# Side-chain replacements in an antibody Fv against a DUF6572 domain-containing protein

The target, a DUF6572 domain-containing protein from Reyranella sp.: MSIEQPNTIDFLAHDKKCRRAVLFISDHLDWEQDEDAHLELLQDKLNHYIWAIQHGKAGEAMPELKGLPVSIIVWGSHPLSDNAKKYYDLAKKRASELGFSLEFDLEGKSFGTR

The starting Fv, numbered sequentially along each chain: VH: QVQLQQSGPELVRPGVSVKISCKGSGHNFTDYYIHWVRQSHVKSLEWIGVISPKTGFTNYNQRFKGKATMTVDKSSSTAYLELARLTSEDSAIYYCSRSEEDEEGYLDYWGQGTTLTVSS VL: DIMLTQSPLSLPVSLGDQASISCRSSQGLLLAILRNFIEWYLQKPGQSPKLLIYKTSNRESGVPDRFSGSGSGTDFILKISRVEAEDLGVYYCFQSNLMPNTFGGGTKLEIK

A model of the two together, with the target as the first chain:
Amino acid sequence: MSIEQPNTIDFLAHDKKCRRAVLFISDHLDWEQDEDAHLELLQDKLNHYIWAIQHGKAGEAMPELKGLPVSIIVWGSHPLSDNAKKYYDLAKKRASELGFSLEFDLEGKSFGTR
Amino acid sequence: QVQLQQSGPELVRPGVSVKISCKGSGHNFTDYYIHWVRQSHVKSLEWIGVISPKTGFTNYNQRFKGKATMTVDKSSSTAYLELARLTSEDSAIYYCSRSEEDEEGYLDYWGQGTTLTVSS
Amino acid sequence: DIMLTQSPLSLPVSLGDQASISCRSSQGLLLAILRNFIEWYLQKPGQSPKLLIYKTSNRESGVPDRFSGSGSGTDFILKISRVEAEDLGVYYCFQSNLMPNTFGGGTKLEIK
Repeated sequence: MSIEQPNTIDFLAHDKKCRRAVLFISDHLDWEQDEDAHLELLQDKLNHYIWAIQHGKAGEAMPELKGLPVSIIVWGSHPLSDNAKKYYDLAKKRASELGFSLEFDLEGKSFGTR
Repeated sequence: QVQLQQSGPELVRPGVSVKISCKGSGHNFTDYYIHWVRQSHVKSLEWIGVISPKTGFTNYNQRFKGKATMTVDKSSSTAYLELARLTSEDSAIYYCSRSEEDEEGYLDYWGQGTTLTVSS
Repeated sequence: DIMLTQSPLSLPVSLGDQASISCRSSQGLLLAILRNFIEWYLQKPGQSPKLLIYKTSNRESGVPDRFSGSGSGTDFILKISRVEAEDLGVYYCFQSNLMPNTFGGGTKLEIK
């Protein structure tokens, strides 16, 4: 599943090293093709993830995740555009206000090396 | 026909607790979230929280944490709202309502309401 | 919390009039992250609220087509094309996009 399926959680993991629940978005789209459509897909996907967090869906699927801090990691295939960087800055602040983190990981290089 | 039948009116003294019931019928009770909402003259409609009958998951409006406790009994298709340390400010009509277990989240059926009067 | 502000608080009408009720949601910073769907409920005297409109513009089953909802972003409107006596009561907007779920303060539709 990917960012193109707005009503799904693409991947859920227990990050044992950081002691958190991680909900991944798979974002294979480039930012040069249709930036506005890409931002809309990301917003829809994030709304579904926020709903899932607020309804305890991670702990429902994997009981060991109950009560852990939650992070959303977007696993992107392409570097962010300037406008996407601005969107992510705002989205990260919003996530923090809601009590979780949002991270962008280009090609998954950061996750798994921690 | 979908029905949410609530327990009858309560008249209580300050400082006690009360437990309001909401019995569902005409639908598969565990397929729907149960919400609690109160209505007072001062603050109109206030959302108290949501409970999943399937999993027991709860999410409370922070304003009601420590005041309200939501539980369910799947075998009797009944949701409960317990209110603690009552004061006159808790006097209101308390509603249960339901939403599908999906992202839409709107409240499609409501109980008839339970009037709580906390006399000073 | 998402605050919903309804206007007007009271809307006096004559039967047969068109009525419009506004609901404005609070918003975050620029580039709003959340899509705001709004529901509309009618509460008649002595009754519990009843769903009229879900997801901003969809009429619930059994709701007359004189009711219509519209809006986007932070500004939403419920319209009644020709008010009938059965339409009188208090209208509430509601959001469940982000917990805690919240209601508007209500708009009383009443006879002049």

All structures and outcomes here come from computational prediction, not from laboratory measurement.

## VH Glu100Asp, Glu101Ser, Glu104Pro and VL Met99Val

Judged against the starting design, this mutant's predicted hold on the target is firmer. The three CDR-H3 glutamates had no stable contacts. Asp100 still has none, but Ser101 forms a backbone hydrogen bond to target Lys57, and Pro104 rests against target Trp51. VL Val99 keeps methionine's backbone bond and packing with target Gln54, while losing target His55.

Nearby, VH Tyr33 gains target Trp51 and VH Lys54 forms a salt bridge with target Glu60, although VH Asp102 loses its bond to Trp51 and VH Glu103 leaves target His48. Less negative charge and a stiffer loop may help, but no replacement can be credited alone. All four enter the baseline.

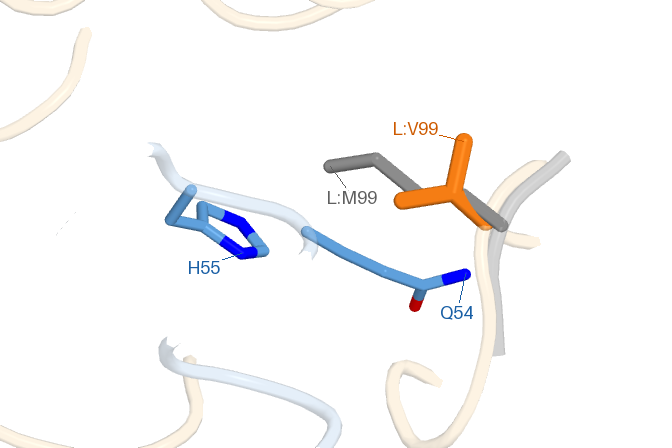
VL Met99Val beside target Gln54 and His55, with the old side chain gray, the new one orange and target residues blue. In every panel, a dashed line is a polar contact in that particular model; the text counts only contacts that most of the models share.

## VH Phe57Lys, Asn59Ser and VL Asn97Arg, Leu98Val

This mutant is predicted to bind far less tightly than the baseline. It has no reliable placement, leaving only the old contacts to reason from. VH Phe57 covered target Gln54, His55 and Gly56, and VH Asn59 hydrogen-bonded to the Gln54 backbone. VL Asn97 grazed that glutamine, and VL Leu98 met target Leu98. Losing a ring and shortening two contacting side chains could each be costly. The baseline stays.

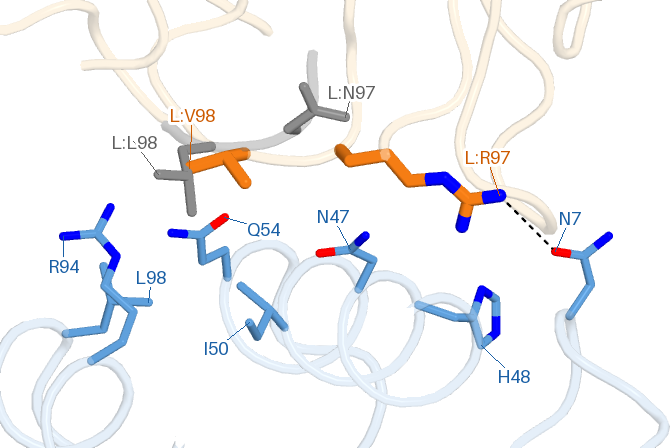
VL Asn97Arg and Leu98Val, with target residues including Asn47, Gln54 and Leu98.

## VH Gly105Glu

With this replacement, the predicted association deteriorates sharply, and the complex can no longer be modelled with confidence. Gly105 only brushed target Trp51. Since glycine needs little room and allows unusual backbone angles, glutamate may crowd or reshape CDR-H3. Glycine is retained.

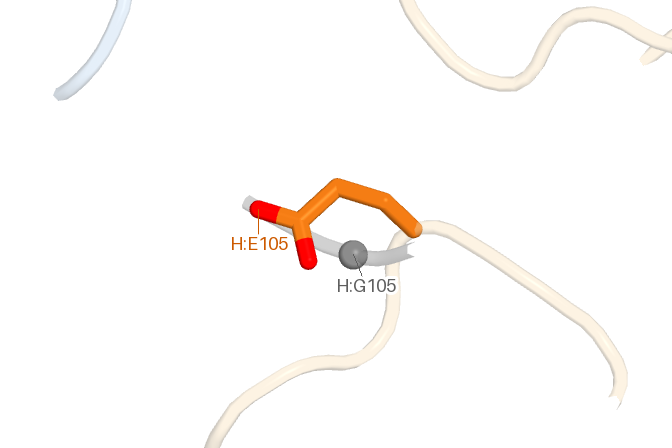
VH Gly105Glu, with no target residue near enough to draw.

## VH Tyr33Phe

Against the baseline, this mutant's computed grip is firmer. Both versions of this CDR-H1 ring lie against target Trp51 and His55. The only new feature is that VH Asp102 approaches the like-charged target Glu60, so the contacts do not explain the gain. Perhaps this aromatic patch suits a ring with no hydroxyl to bury. Phe33 is carried forward.

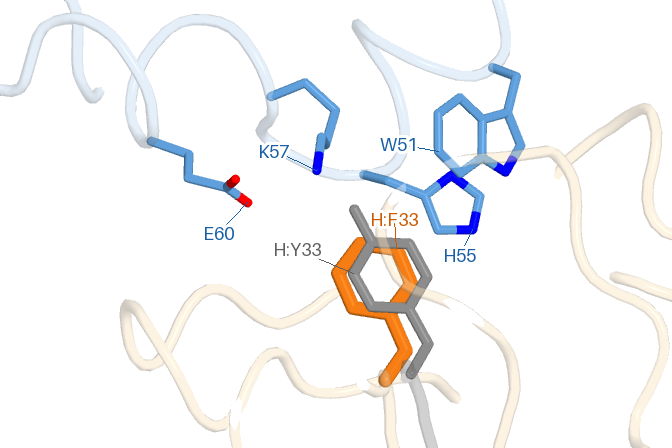
VH Tyr33Phe among target Trp51, His55, Lys57 and Glu60.

## VH Pro104Met and VL Leu31Pro, Ala32Pro, Val99Leu

The prediction is that this mutant binds much more weakly than the baseline. No dependable bound structure emerges. Previously, VH Pro104 met target Trp51, and VL Val99 held target Gln54. In CDR-L1, Leu31 lay against target Ile50, Ala91 and Arg94, while Ala32 skimmed target Gln43 and Asn47. Consecutive prolines could distort that loop, but the other replacements may also contribute. None is kept.

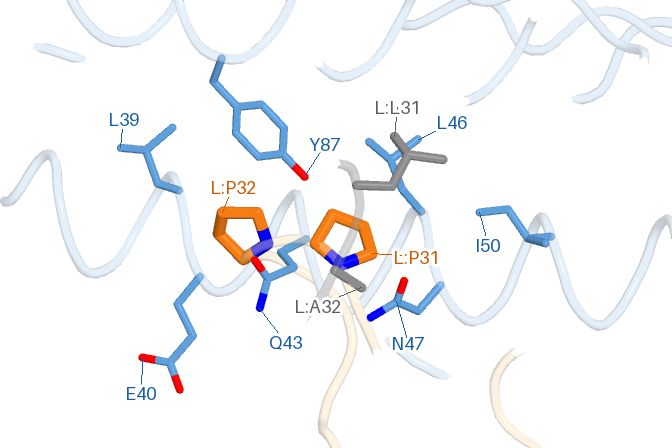
VL Leu31Pro and Ala32Pro laid onto the earlier design's pose, near target Gln43, Asn47 and Ile50.

## VH Asp102Leu and VL Val99Tyr

With this pair, the modelled association worsens greatly, and the Fv's position becomes uncertain. VH Asp102 had a salt bridge with target Lys57, which leucine cannot make. At VL 99, a bulky tyrosine might disturb the backbone bond to target Gln54. Either could be responsible, and both are dropped.

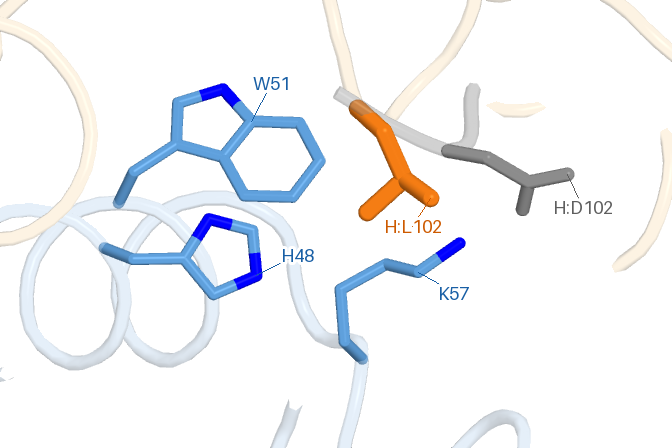
VH Asp102Leu laid onto the earlier design's pose, with target His48, Trp51 and Lys57.

## VL Leu29Ser

Relative to the baseline, the predicted hold is neither firmer nor looser. Neither leucine nor serine makes a lasting target contact in this pose, which probably explains the tolerance. A salt bridge between VL Arg35 and target Glu40 disappears at no evident cost. The baseline keeps leucine.

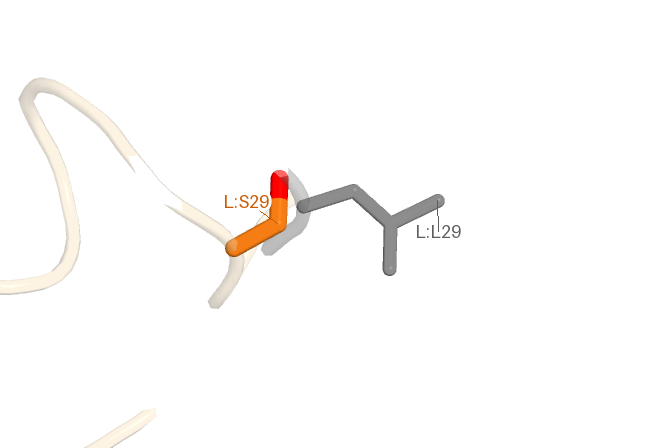
VL Leu29Ser, with no target residue within drawing range.

## VH Phe57Tyr and VL Asn97Thr

This mutant is expected to bind more tightly than the baseline. In CDR-H2, Tyr57 preserves the ring's packing over target Gln54, His55 and Gly56 and adds a hydrogen bond to the Gln54 backbone. An exposed backbone near a helix end is a natural partner for a hydroxyl. VL Thr97 remains peripheral, grazing target Asn47 as well as Gln54.

CDR-L1 also settles differently: Ile33 gains packing and a backbone bond with target Tyr87, and Leu34 reaches target Leu46. The tyrosine's bond is an attractive explanation, but it is not tested alone. Both replacements join the baseline.

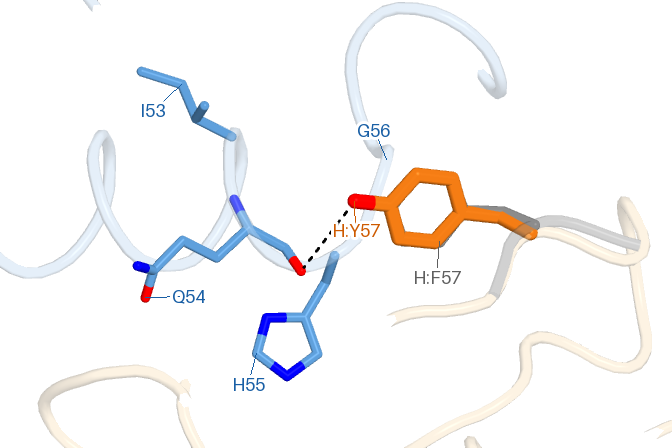
VH Phe57Tyr alongside target Ile53, Gln54, His55 and Gly56.

## VH Tyr57His, Ser101Phe, Asp102Asn and VL Val99Asp

With these replacements, the computed association falls off steeply. There is no trustworthy pose to inspect. VH Tyr57 and VL Val99 both bonded to target Gln54, while VH Ser101 and Asp102 held target Lys57. A shorter ring, a newly charged neighbour for Gln54, added bulk and a forfeited salt bridge are all plausible costs. The baseline is unchanged.

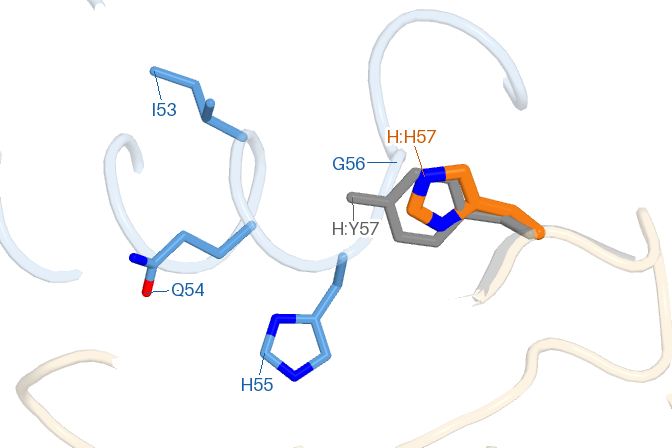
VH Tyr57His laid onto the earlier design's pose, beside target Gln54, His55 and Gly56.

## VH Ser101Leu, Asp102Asn, Pro104Thr and VL Leu31Arg

Compared with the baseline, this mutant's modelled hold is looser. VH Leu101 keeps the backbone bond to target Lys57, but Asn102 offers that lysine a hydrogen bond in place of a salt bridge. VH Thr104 only skims target Trp51, whereas proline sat against both Trp51 and target His48.

VL 31 just brushes target Gln43 before and after, and VL Leu30 loses target Arg94. Weaker charge pairing and poorer packing could account for the decline. The mutant is set aside.

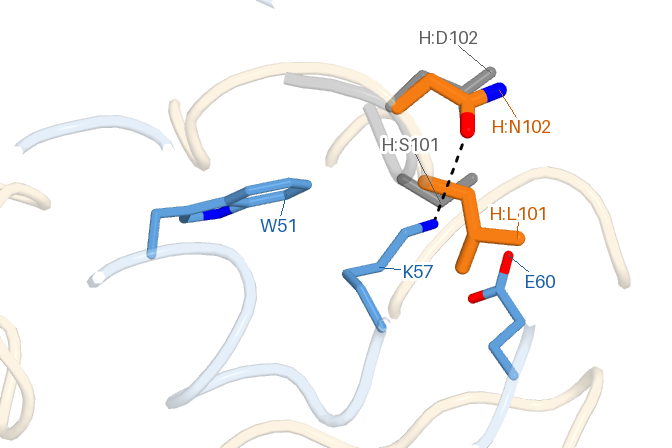
VH Asp102Asn and Ser101Leu, with target Trp51, Lys57 and Glu60.

## VH Phe33Leu, Tyr57Gly, Pro104Phe and VL Leu98Tyr

This mutant should, by prediction, bind far less tightly than the baseline. Its bound arrangement is unresolved. It removes the VH rings that covered target Trp51 and Gln54 to Gly56, and adds large rings where VH Pro104 met target His48 and Trp51 and VL Leu98 met target Leu98. Gaps and crowding together may spoil the fit. Nothing is carried forward.

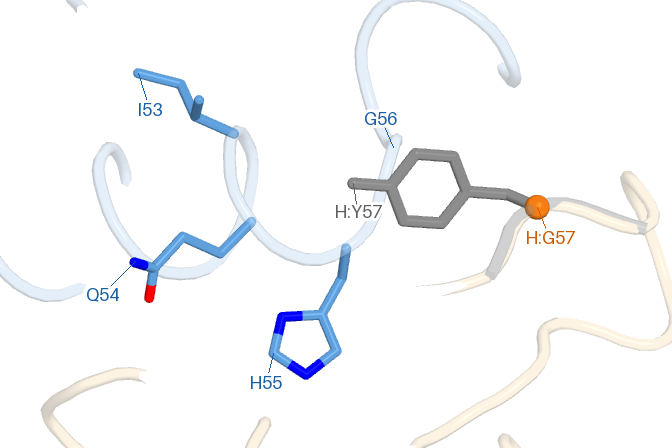
VH Tyr57Gly laid onto the earlier design's pose, near target Gln54, His55 and Gly56.

## VH Tyr57Lys and VL Leu29Val, Ile33Leu, Arg35Asp

With this set, the predicted association deteriorates severely, and no convincing complex forms in the model. VH 57 again loses its ring beside target Gln54. In the baseline, VL Leu29 now contacts target Arg94, Ile33 fits against target Tyr87, Leu90 and Ala91, and Arg35 forms a salt bridge with target Asp44 and a backbone bond to target Asn47. Aspartate at VL 35 would face a like charge, although that is only one possible cause. The baseline stands.

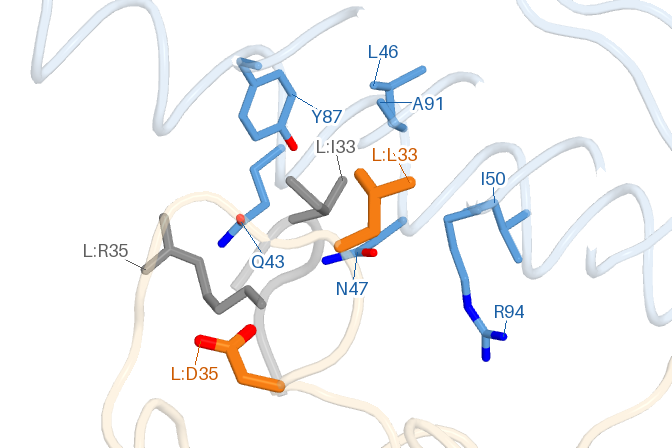
VL Ile33Leu and Arg35Asp, with target residues including Asn47, Tyr87 and Ala91.

## VL Leu34Gly

Judged against the baseline, this mutant's predicted grip is much looser. Leu34 nestled against target Leu46, Asn47 and Ile50, whereas glycine merely grazes target Gln43. VL Ala32 also loses its backbone bond to Gln43, and VL Ile33 loses its bond and packing with target Tyr87. The leucine appears both to cover a hydrophobic patch and to position its neighbours. It stays.

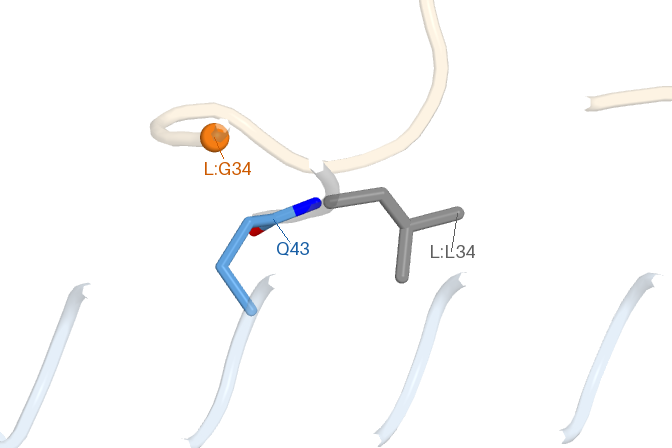
VL Leu34Gly near target Gln43, with the old binder laid onto the new pose.

## VL Leu34Gly and Leu98Ile

This mutant is computed to bind far more weakly than the baseline. Ile98, in CDR-L3, retains the contact with target Leu98, but Gly34 only skims target Gln43, Asp44 and Asn47. VL Leu30, Ala32 and Ile33 lose target Arg94, Gln43 and Leu90, respectively. Glycine alone causes a large decline, so isoleucine need not be at fault. Neither is adopted.

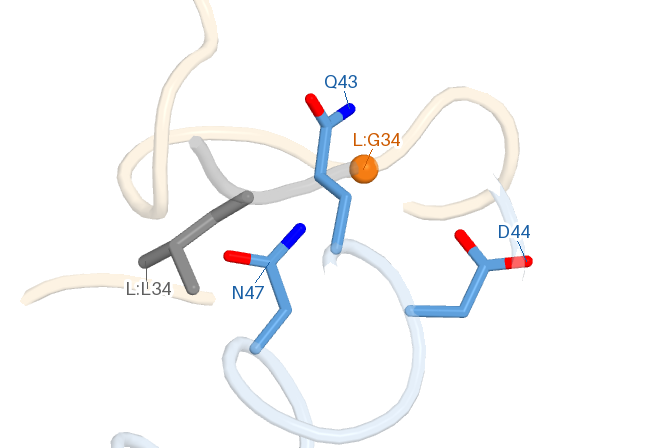
VL Leu34Gly with target Gln43, Asp44 and Asn47, the old binder laid onto the new pose.

## VL Leu31Gln and Leu34Gly

With these two, the modelled association weakens. Gln31, like leucine, only brushes target Gln43, and Gly34 again gives up the hydrophobic patch. VL Leu30 loses target Arg94, Ala32 its bond to Gln43, and Ile33 its packing with target Tyr87. However, Ala32 picks up target Leu90 and Ile33 picks up target Ile50, which may explain why the decline is milder than with glycine alone. The baseline remains.

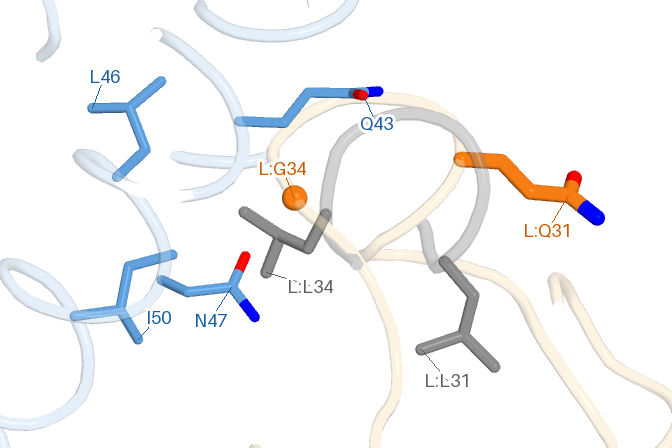
VL Leu34Gly and Leu31Gln, with target Gln43, Leu46, Asn47 and Ile50.

## VL Leu31Gln

Set beside the baseline, this mutant's predicted hold is about the same. Leucine's faint contact with target Gln43 disappears, as does the packing of VH Pro104 against target His48. VL 31 seems to contribute little in this pose, which points to Leu34Gly as the cause of the previous decline. Leucine is kept.

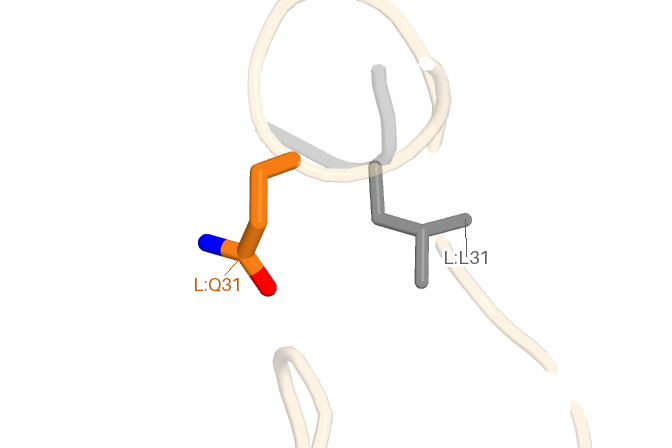
VL Leu31Gln, with no target residue close enough to show.

## What the target wants from a binder

The best design carries VH Tyr33Phe, Phe57Tyr, Glu100Asp, Glu101Ser and Glu104Pro with VL Asn97Thr and Met99Val. Its interface is confidently modelled, and it is predicted to bind far better than the starting Fv.

Its sequence: VH: QVQLQQSGPELVRPGVSVKISCKGSGHNFTDYFIHWVRQSHVKSLEWIGVISPKTGYTNYNQRFKGKATMTVDKSSSTAYLELARLTSEDSAIYYCSRSDSDEPGYLDYWGQGTTLTVSS VL: DIMLTQSPLSLPVSLGDQASISCRSSQGLLLAILRNFIEWYLQKPGQSPKLLIYKTSNRESGVPDRFSGSGSGTDFILKISRVEAEDLGVYYCFQSTLVPNTFGGGTKLEIK

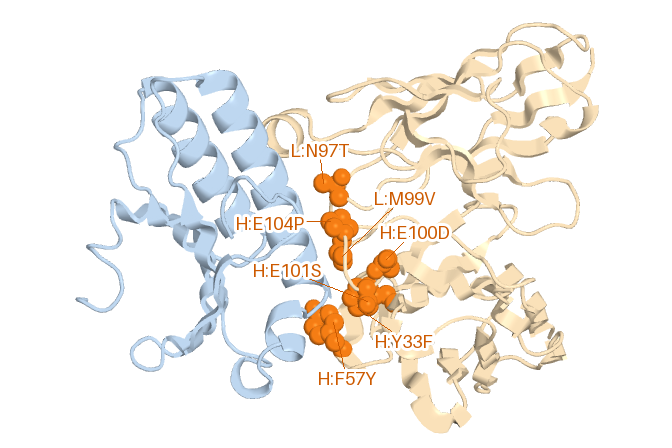
The final complex, with the target pale blue, the binder pale orange and side chains that differ from the start as orange spheres.

Around target Trp51, Gln54 and His55, the predictions favor rings and hydrogen bonds to the backbone: phenylalanine at VH 33, tyrosine at VH 57 and asparagine at VH 59, supported by compact VH Pro104 and VL Val99. Across target Leu46, Ile50, Tyr87, Leu90 and Leu98, they favor aliphatic side chains at VL 33, 34 and 98. The favored design also pairs opposite charges: VH Asp102 with target Lys57, VH Lys54 with target Glu60, and VL Arg35 with target Asp44.

Single replacements give the clearest evidence: the predictions prefer phenylalanine to tyrosine at VH 33, tolerate glutamine at VL 31, and strongly disfavor glutamate at VH 105 and glycine at VL 34. More tentatively, because the evidence comes from combined replacements, they argue against removing the large ring at VH 57, neutralizing VH Asp102, reversing the charge at VL 35 or putting consecutive prolines into CDR-L1.